# Mutations in a minibinder designed against a Gemmataceae CdiI domain protein

The target was a CdiI immunity protein domain-containing protein from Gemmataceae.

Target sequence: MLGLGQAMRADICSSDDYDTRDRLAAAIRTLGGVHESEWESLGVGLHRFHFPEGELSVFVDAWLVDIAGPDQLVQQVLQLISGRDHG

Starting binder sequence: MSEEEFEILKAKIGRALLYKADEEKDEEAIKIFLSIGASIAKEKNPEEFLNSEDFKKILEFLDKNKGEKYKEVKELLDVLKEDFEKFIEKNR

Computed backbone of the complex, before any changes:
């Protein structure tokens, strides 16, 4: 309904980048996400967070952490995570 | 063929399965998709994956849980299996 492609996806980091994964968790909390559920099997995981705008999903596998959700929410998460971490 | 190309294929398939799990509301279906993704990630080559006991068990589970609930997952796995088989034949 809102934005181009309602379930937008964005790559976050490699799976072993725990600093960025911590930043992702913090960004979700800052934006008001309520942890709803999680599933994990041998390094493959799915986490869901509820927001007023909709659901945000965090995907983890052996190689990549990425997210999916409303376009506006995904962009806000990316902005918080990128917080000038590239000098 | 190359180890790098197989890793890329596994990553693509694994993410497709994760995205399918995200579309599900049923905890059992979510666990199945994650198990398939984890099984794919641990295999080093397509032939070992297609012949693995984990892949066989997952297919058996989907066959035993007949009904429209898992039809799309079974169809996806059939397509992915065919893609893996083509990859193996192309690179022999």
């Amino acid at each position: 309904m809102l934005g181009l492609g309602q379930a937008m996806r964005a790559d976050i980091c490699s799976s072993d980048d725990y600093d960025t994964r911590d930043r992702l968790a913090a960004a979700i909390r800052t934006l008001g996400g309520v942890h709803e559920s999680e599933w994990e099997s041998l390094g493959v995981g799915l986490h869901r967070f509820h927001f007023p705008e909709g659901e945000l999903s965090v995907f983890v596998d052996a190689w990549l952490v990425d997210i999916a959700g409303p376009d506006q929410l995904v962009q806000q998460v990316l902005q918080l995570i990128s917080g000038r971490d590239h000098g | 063929m190359s180890e790098e190309e197989f890793e890329i294929l596994k990553a693509k398939i694994g993410r497709a399965l994760l995205y399918k799990a995200d579309e599900e509301k049923d905890e059992e279906a979510i666990k199945i998709f994650l198990s398939i993704g984890a099984s794919i990630a641990k295999e080093k080559n397509p032939e070992e994956f297609l012949n693995s006991e984990d892949f066989k068990k997952i297919l058996e589970f989907l066959d035993k849980n007949k009904g429209e609930k898992y039809k799309e997952v079974k169809e996806l796995l059939d397509v992915l299996k065919e893609d893996f088989e083509k990859f193996i034949e192309k690179n022999r």

All structures and binding effects described here were predicted computationally, and none should be taken as an experimental measurement.

Candidate 1. Threonine in place of Glu7 and lysine in place of Ala11, both in binder helix 1, were predicted to stabilize the complex. Lys11 lay against target Trp63 as alanine had, and its longer chain may have covered the ring better. Thr7 gave up a marginal contact with that tryptophan. This candidate became the running best.

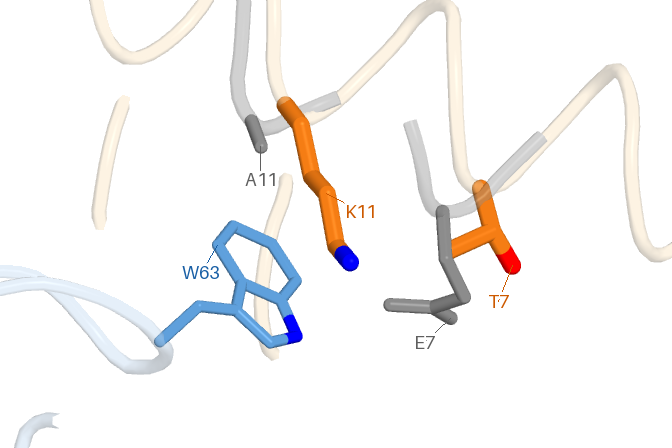
Lysine in place of Ala11 and threonine in place of Glu7 near target Trp63, with old side chains gray, new ones orange and target residues blue. The close-ups each come from a single predicted structure, whose polar contacts are dashed; the description keeps to bonds found in a majority of the models.

Candidate 2. With glutamate in place of Lys10 and methionine in place of Asp22, both in helix 1, the predicted effect was strongly negative. No reliable binding pose emerged. Asp22 had rested against target Leu46 and Phe59, formed a salt bridge and backbone hydrogen bond with Arg48, and hydrogen-bonded to Ser57. Methionine lacks the carboxylate, a plausible cause, although Lys10 had also grazed target Trp63.

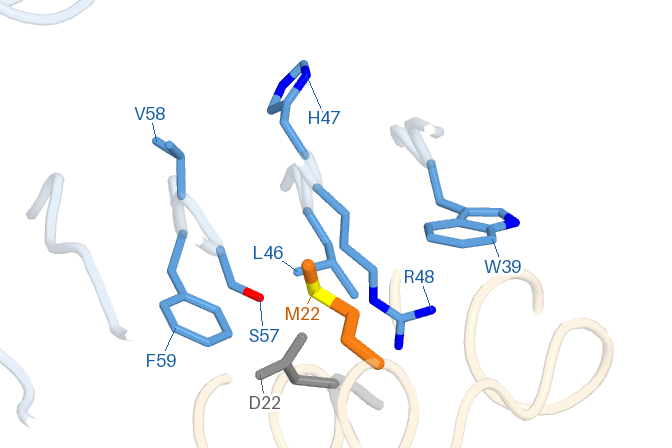
Methionine in place of Asp22, overlaid on the earlier pose, near target Leu46, Arg48, Ser57 and Phe59.

Candidate 3. Glutamate in place of Lys10, now paired with leucine in place of Glu27 in helix 2, was predicted to destabilize the complex. Leu27 met target Trp39 as glutamate had, while Glu10 made no lasting contact. Because a pose survived with Glu10, Met22 was probably the larger problem in candidate 2.

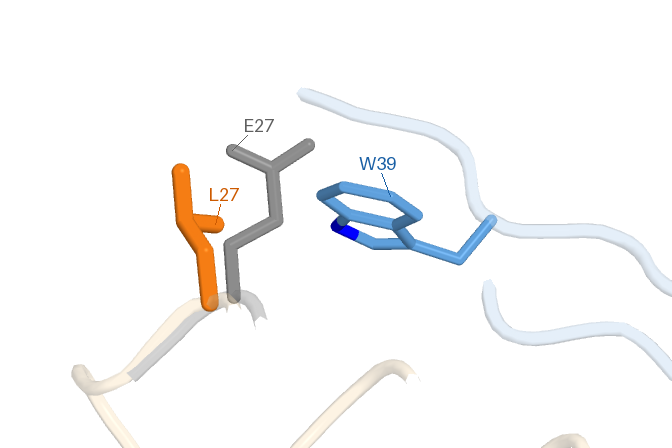
Leucine in place of Glu27 beside target Trp39.

Candidate 4. Valine in place of Gly14 in helix 1 and isoleucine in place of Leu34 in helix 2 had a positive predicted effect. Val14 reached target Asp61 and Trp63, where glycine had offered no side chain. Ile34 kept leucine's contact with target Trp39 and added Glu40, Val44 and Gly45. Better filling at either site may have outweighed a lost backbone hydrogen bond between binder Ala21 and target Arg48. Both mutations were carried forward.

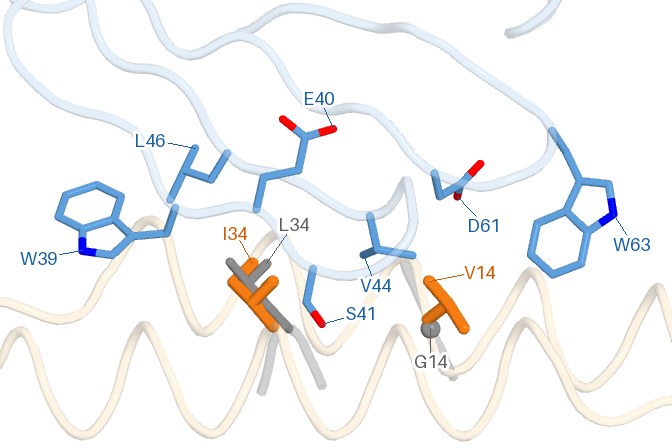
Isoleucine in place of Leu34 and valine in place of Gly14, with target Trp39, Val44, Asp61 and Trp63.

Candidate 5. Leucine in place of Ala21 in helix 1, together with threonine in place of Ile34, was predicted to destabilize the complex severely. The binder could not be placed with confidence. Ala21 had sat at the edge of target Leu46 and Arg48, where leucine may have been too bulky, and the smaller, polar threonine probably replaced isoleucine's hydrophobic packing poorly.

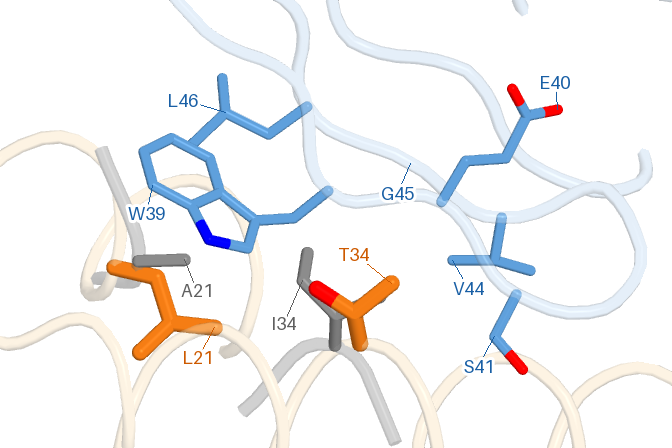
Threonine in place of Ile34 and leucine in place of Ala21, with target Trp39, Val44 and Leu46.

Candidate 6. The predicted effect of serine in place of Glu27 and valine in place of Leu80, in helix 5, was positive. Glu27 had only leaned on target Trp39, whereas Ser27 also formed hydrogen bonds to it, one involving backbone. These bonds were the likelier source of the gain, since position 80 had no steady target contact. Binder Lys31 slipped off Trp39, and both mutations joined the running best.

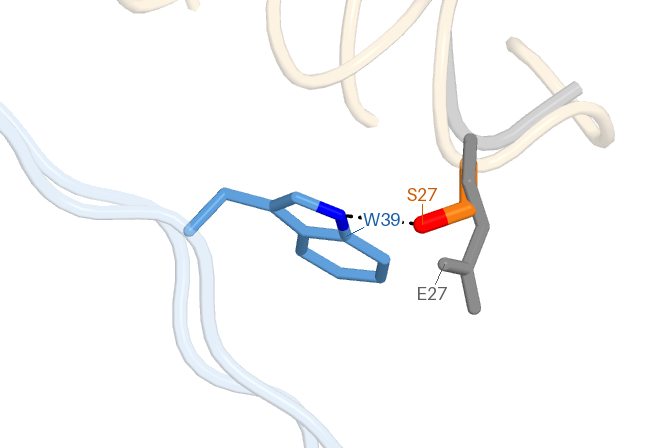
Serine in place of Glu27 beside target Trp39.

Candidate 7. Isoleucine in place of Ser27 and valine in place of Ile30, both in helix 2, gave a strongly negative predicted effect. Both residues still touched target Trp39, but the hydrogen bonds from position 27 disappeared. Hydrophobic contact there apparently could not replace them, and shortening residue 30 may have added to the cost.

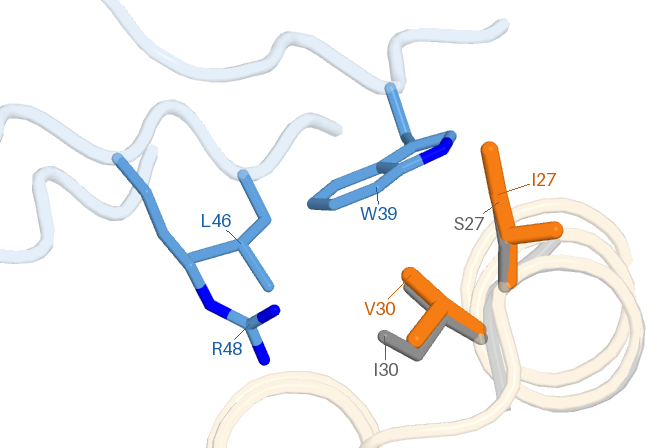
Valine in place of Ile30 and isoleucine in place of Ser27, with target Trp39, Leu46 and Arg48.

Candidate 8. Glutamate in place of Ser35 and glutamine in place of Ala41, both in helix 2, were predicted to stabilize the complex. Ala41 had scarcely reached target Val44 and Trp63. Gln41 nestled against these and Ala62, and hydrogen-bonded to the backbone of Leu42 and Ala62, as suits a long amide side chain facing exposed loops. Glu35 only brushed target Ser41, while binder Ile34 and Ala38 gained contacts with target Ser41 and Leu42, respectively. Both mutations were retained.

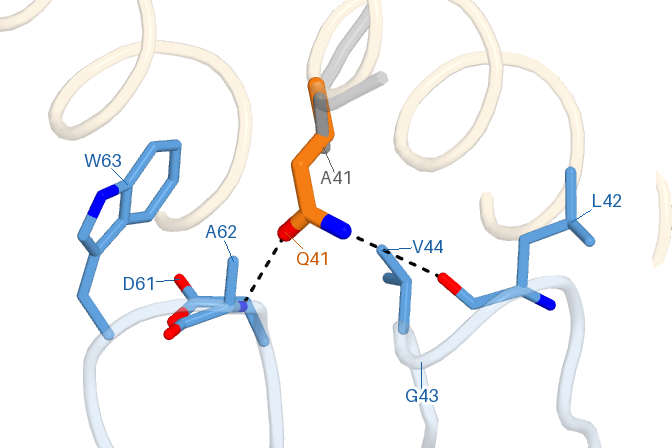
Glutamine in place of Ala41 among target Leu42, Val44, Ala62 and Trp63.

Candidate 9. Lysine in place of Glu28 in helix 2 and alanine in place of Pro46 in helix 3 were predicted to destabilize the complex greatly. Neither position engaged the target before or after, so the contacts did not explain the result.

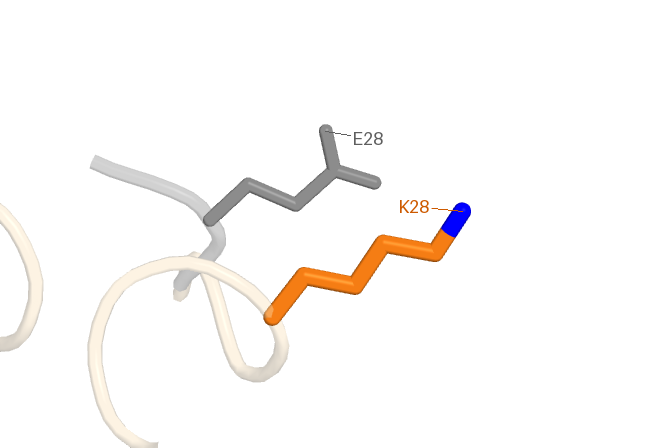
Lysine in place of Glu28, with the old binder overlaid on the new pose and no target residue close enough to draw.

Candidate 10. Isoleucine in place of Val79 and tyrosine in place of Asn91, both in helix 5, had a neutral predicted effect. Neither site contacted the target steadily, although binder Ile34 lost touch with target Ser41. The running best was unchanged.

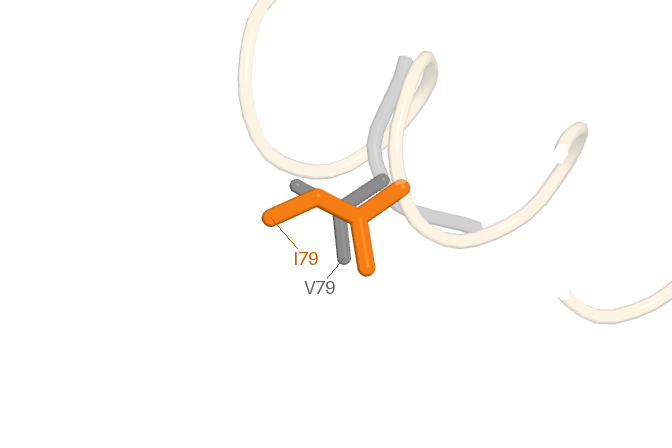
Isoleucine in place of Val79, with no target residue close enough to draw.

Candidate 11. For glutamate in place of Ser27 and alanine in place of Gln41, both reversions to the starting residues, the predicted effect was negative. The hydrogen bonds to target Trp39 and to the Leu42 and Ala62 backbone vanished, leaving only packing on Trp39 and Trp63. A new hydrogen bond from binder Tyr19 to target Arg9 evidently did not compensate.

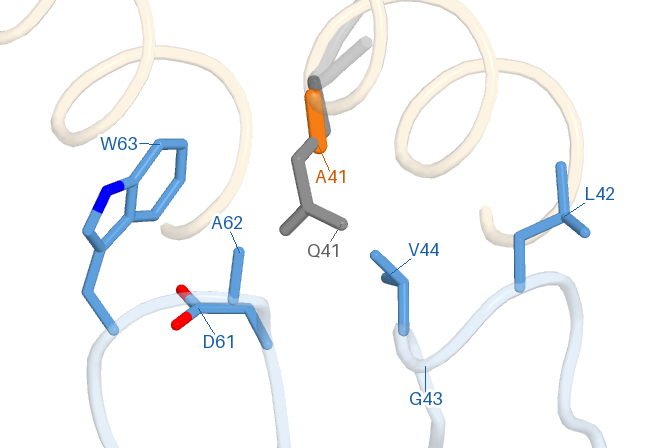
Alanine in place of Gln41 near target Leu42, Val44, Ala62 and Trp63.

Candidate 12. Glutamate in place of Asp22 and tryptophan in place of Ile30 were predicted to destabilize the complex. Glu22 kept target Leu46, Ser57 and Phe59 but lost the bonds to Arg48, suggesting that side-chain length mattered as well as charge. Trp30 spread beyond target Trp39 to Ser37, Glu38 and Leu46, but binder Ser27 lost its packing and a hydrogen bond with Trp39, perhaps through crowding.

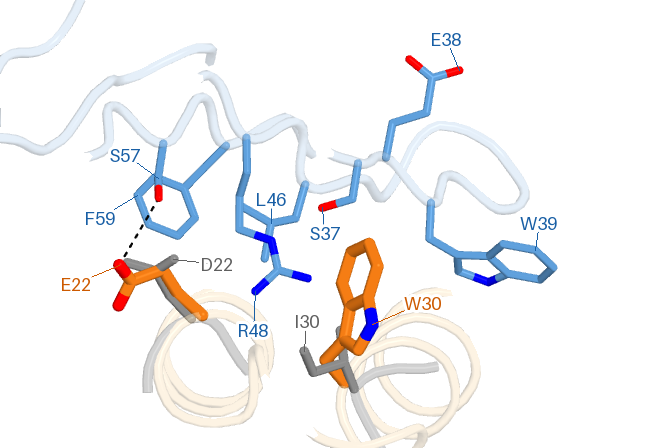
Glutamate in place of Asp22 and tryptophan in place of Ile30, with target Trp39, Leu46, Arg48 and Ser57.

Candidate 13. With glutamine in place of Lys31 in helix 2 and serine in place of Glu43 in the following loop, the predicted effect was positive. Gln31 settled on target Trp39, which lysine had only skimmed, and binder Glu35 gained a hydrogen bond to target Ser41. Position 43 made no steady contact, so the gain more plausibly arose along helix 2. This candidate became the running best.

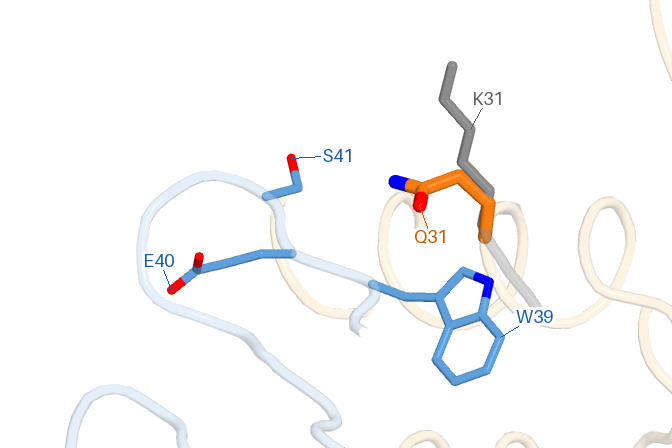
Glutamine in place of Lys31 beside target Trp39, Glu40 and Ser41.

Candidate 14. Tyrosine in place of Leu18 in helix 1 and valine in place of Ile34 were predicted to destabilize the complex sharply. Both positions lost target Val44, with Tyr18 keeping Phe59 and reaching Gly45 and Asp61, and Val34 also losing Ser41. Binder Arg15 gave up its bonds to target Asp61 and Leu64 while gaining a salt bridge to Asp11. The larger ring may have displaced helix 1 while valine underfilled its site.

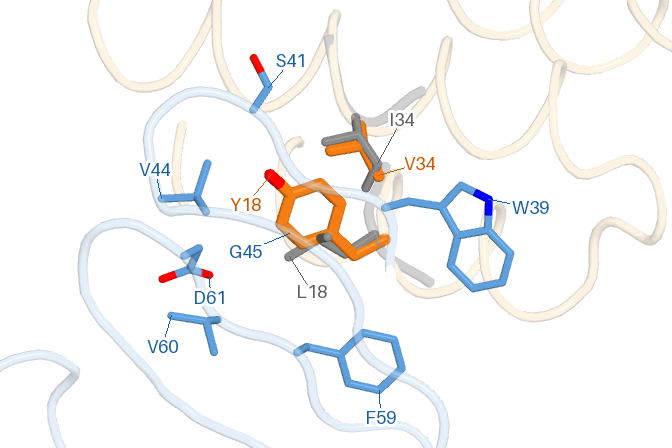
Valine in place of Ile34 and tyrosine in place of Leu18, with target Trp39, Val44, Phe59 and Asp61.

Candidate 15. Aspartate in place of Glu24, in the loop after helix 1, and threonine in place of Ile34 had a negative predicted effect. Asp24 turned a faint contact with target Arg48 into a backbone hydrogen bond, but Thr34 retained only Trp39. Binder Gln31, Glu35 and Gln41 also lost interactions, suggesting that isoleucine had helped to seat helix 2.

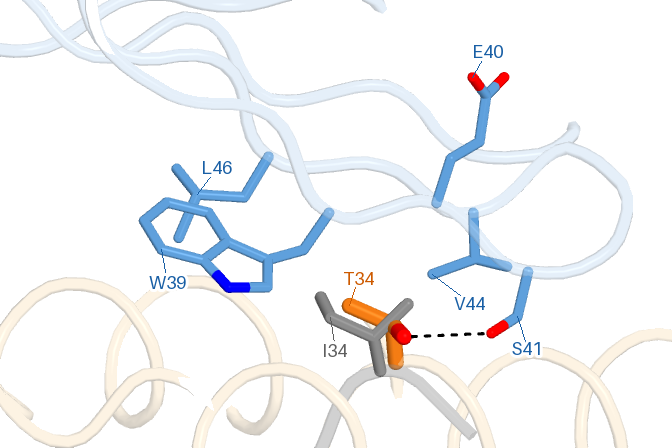
Threonine in place of Ile34 near target Trp39, Glu40, Ser41 and Val44.

Candidate 16. Leucine in place of Ile13 in helix 1 and tyrosine in place of Phe55 in helix 4 left predicted stability essentially unchanged. Both were conservative mutations at sites without steady target contact, and neither was kept.

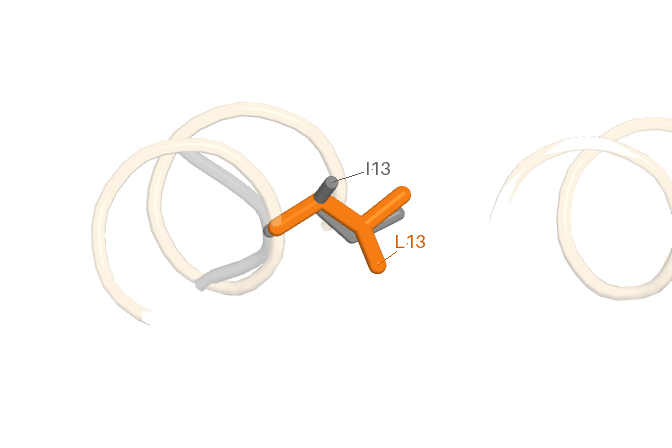
Leucine in place of Ile13, with no target residue close enough to draw.

Candidate 17. The predicted effect of glutamate in place of Arg15 in helix 1 and phenylalanine in place of Ile34 was strongly negative. The binder adopted a different pose. Arg15 had formed salt bridges with target Asp61 and Asp66, lain against Leu64 and hydrogen-bonded to its backbone, whereas Glu15 put a like charge near Asp61. Phe34 made no lasting contact. Repulsion, excess bulk or both could have driven the shift.

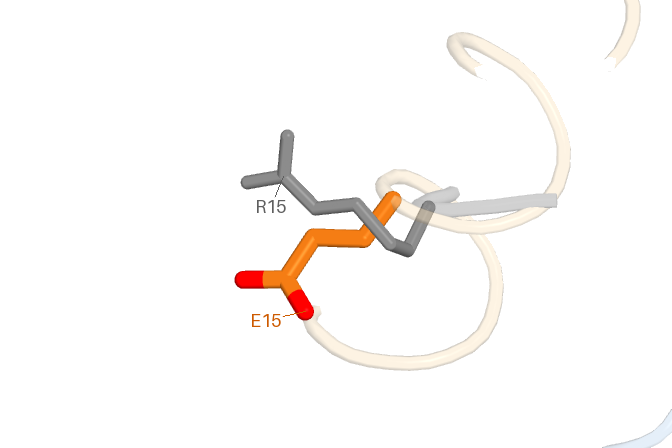
Glutamate in place of Arg15, with the old binder overlaid on the new pose and no target residue close enough to draw.

Candidate 18. Leucine in place of Glu24 and glutamate in place of Lys57, in helix 4, were predicted to make little difference. Position 24 still only grazed target Arg48, so its charge appeared dispensable, and position 57 stayed clear of the target. Binder Tyr19 gained packing on target Asp66, but the running best stood.

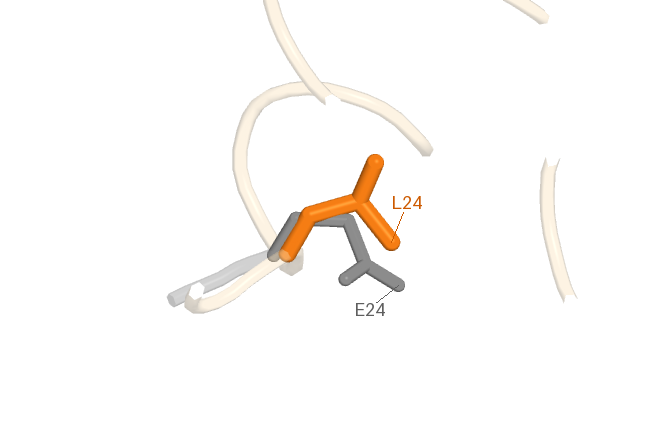
Leucine in place of Glu24, with no target residue close enough to draw.

Candidate 19. Phenylalanine in place of both Lys11 and Leu18 was predicted to destabilize the complex. Phe11 added target Leu64 to Trp63, and Phe18 added Gly45, Val60 and Asp61 to Val44 and Phe59. However, binder Asp22 lost target Leu46, and binder Gln41 lost its hydrogen bond to target Leu42. The rings may have gained surface at the expense of neighboring fit.

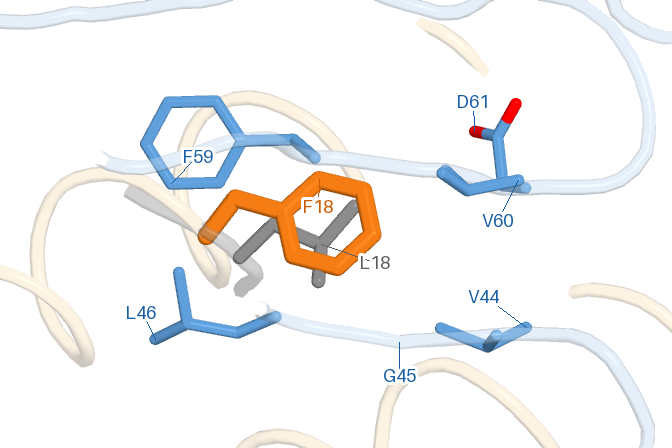
Phenylalanine in place of Leu18 among target Val44, Gly45, Phe59, Val60 and Asp61.

The best design overall was candidate 13, which combined the mutations of candidates 1, 4, 6, 8 and 13. It was predicted to form a far more stable complex than the starting binder, with a confidently modelled interface.

Final binder sequence: MSEEEFTILKKKIVRALLYKADEEKDSEAIQIFIEIGASIQKSKNPEEFLNSEDFKKILEFLDKNKGEKYKEVKELLDVVKEDFEKFIEKNR

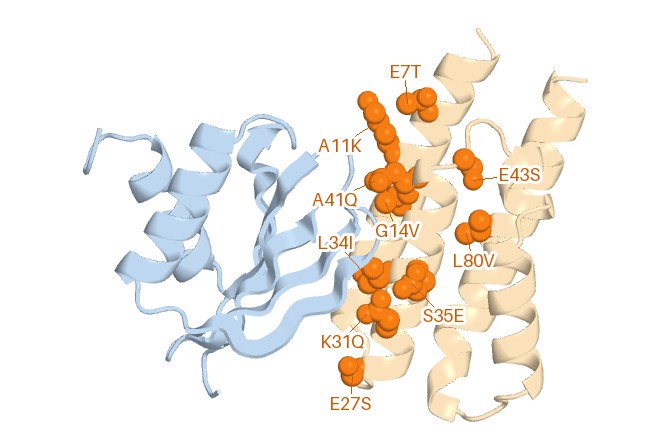
The final complex, with the target pale blue, the binder pale orange and side chains that differ from the start as orange spheres.

Because mutations were made in pairs, the preferences at individual positions remained inferences. On binder helix 1, the predictions favored a positive Arg15 facing target Asp61 and Asp66, and a short, acidic Asp22 engaging target Arg48 and Ser57. They favored aliphatic packing by Val14 against target Trp63, alongside Lys10 and Lys11, and by Leu18 against target Val44 and Phe59. Tyr19, never varied, contacted target Arg9, Phe59 and Asp66.

On helix 2, the predictions favored a small hydrogen-bonding Ser27, with Ile30 and Gln31, around target Trp39. They also favored isoleucine at position 34, spanning target Trp39 and Val44, glutamate at 35 beside target Ser41, and a long amide at 41 to reach the target's loop backbone.

The predictions argued against reversing the charge at binder position 15, lengthening Asp22, or placing larger residues at 27. They also disfavored candidates with aromatic rings at 18, 30 or 34, or with smaller residues at 34. Broader contact was not favored when it came at the cost of established hydrogen bonds and salt bridges.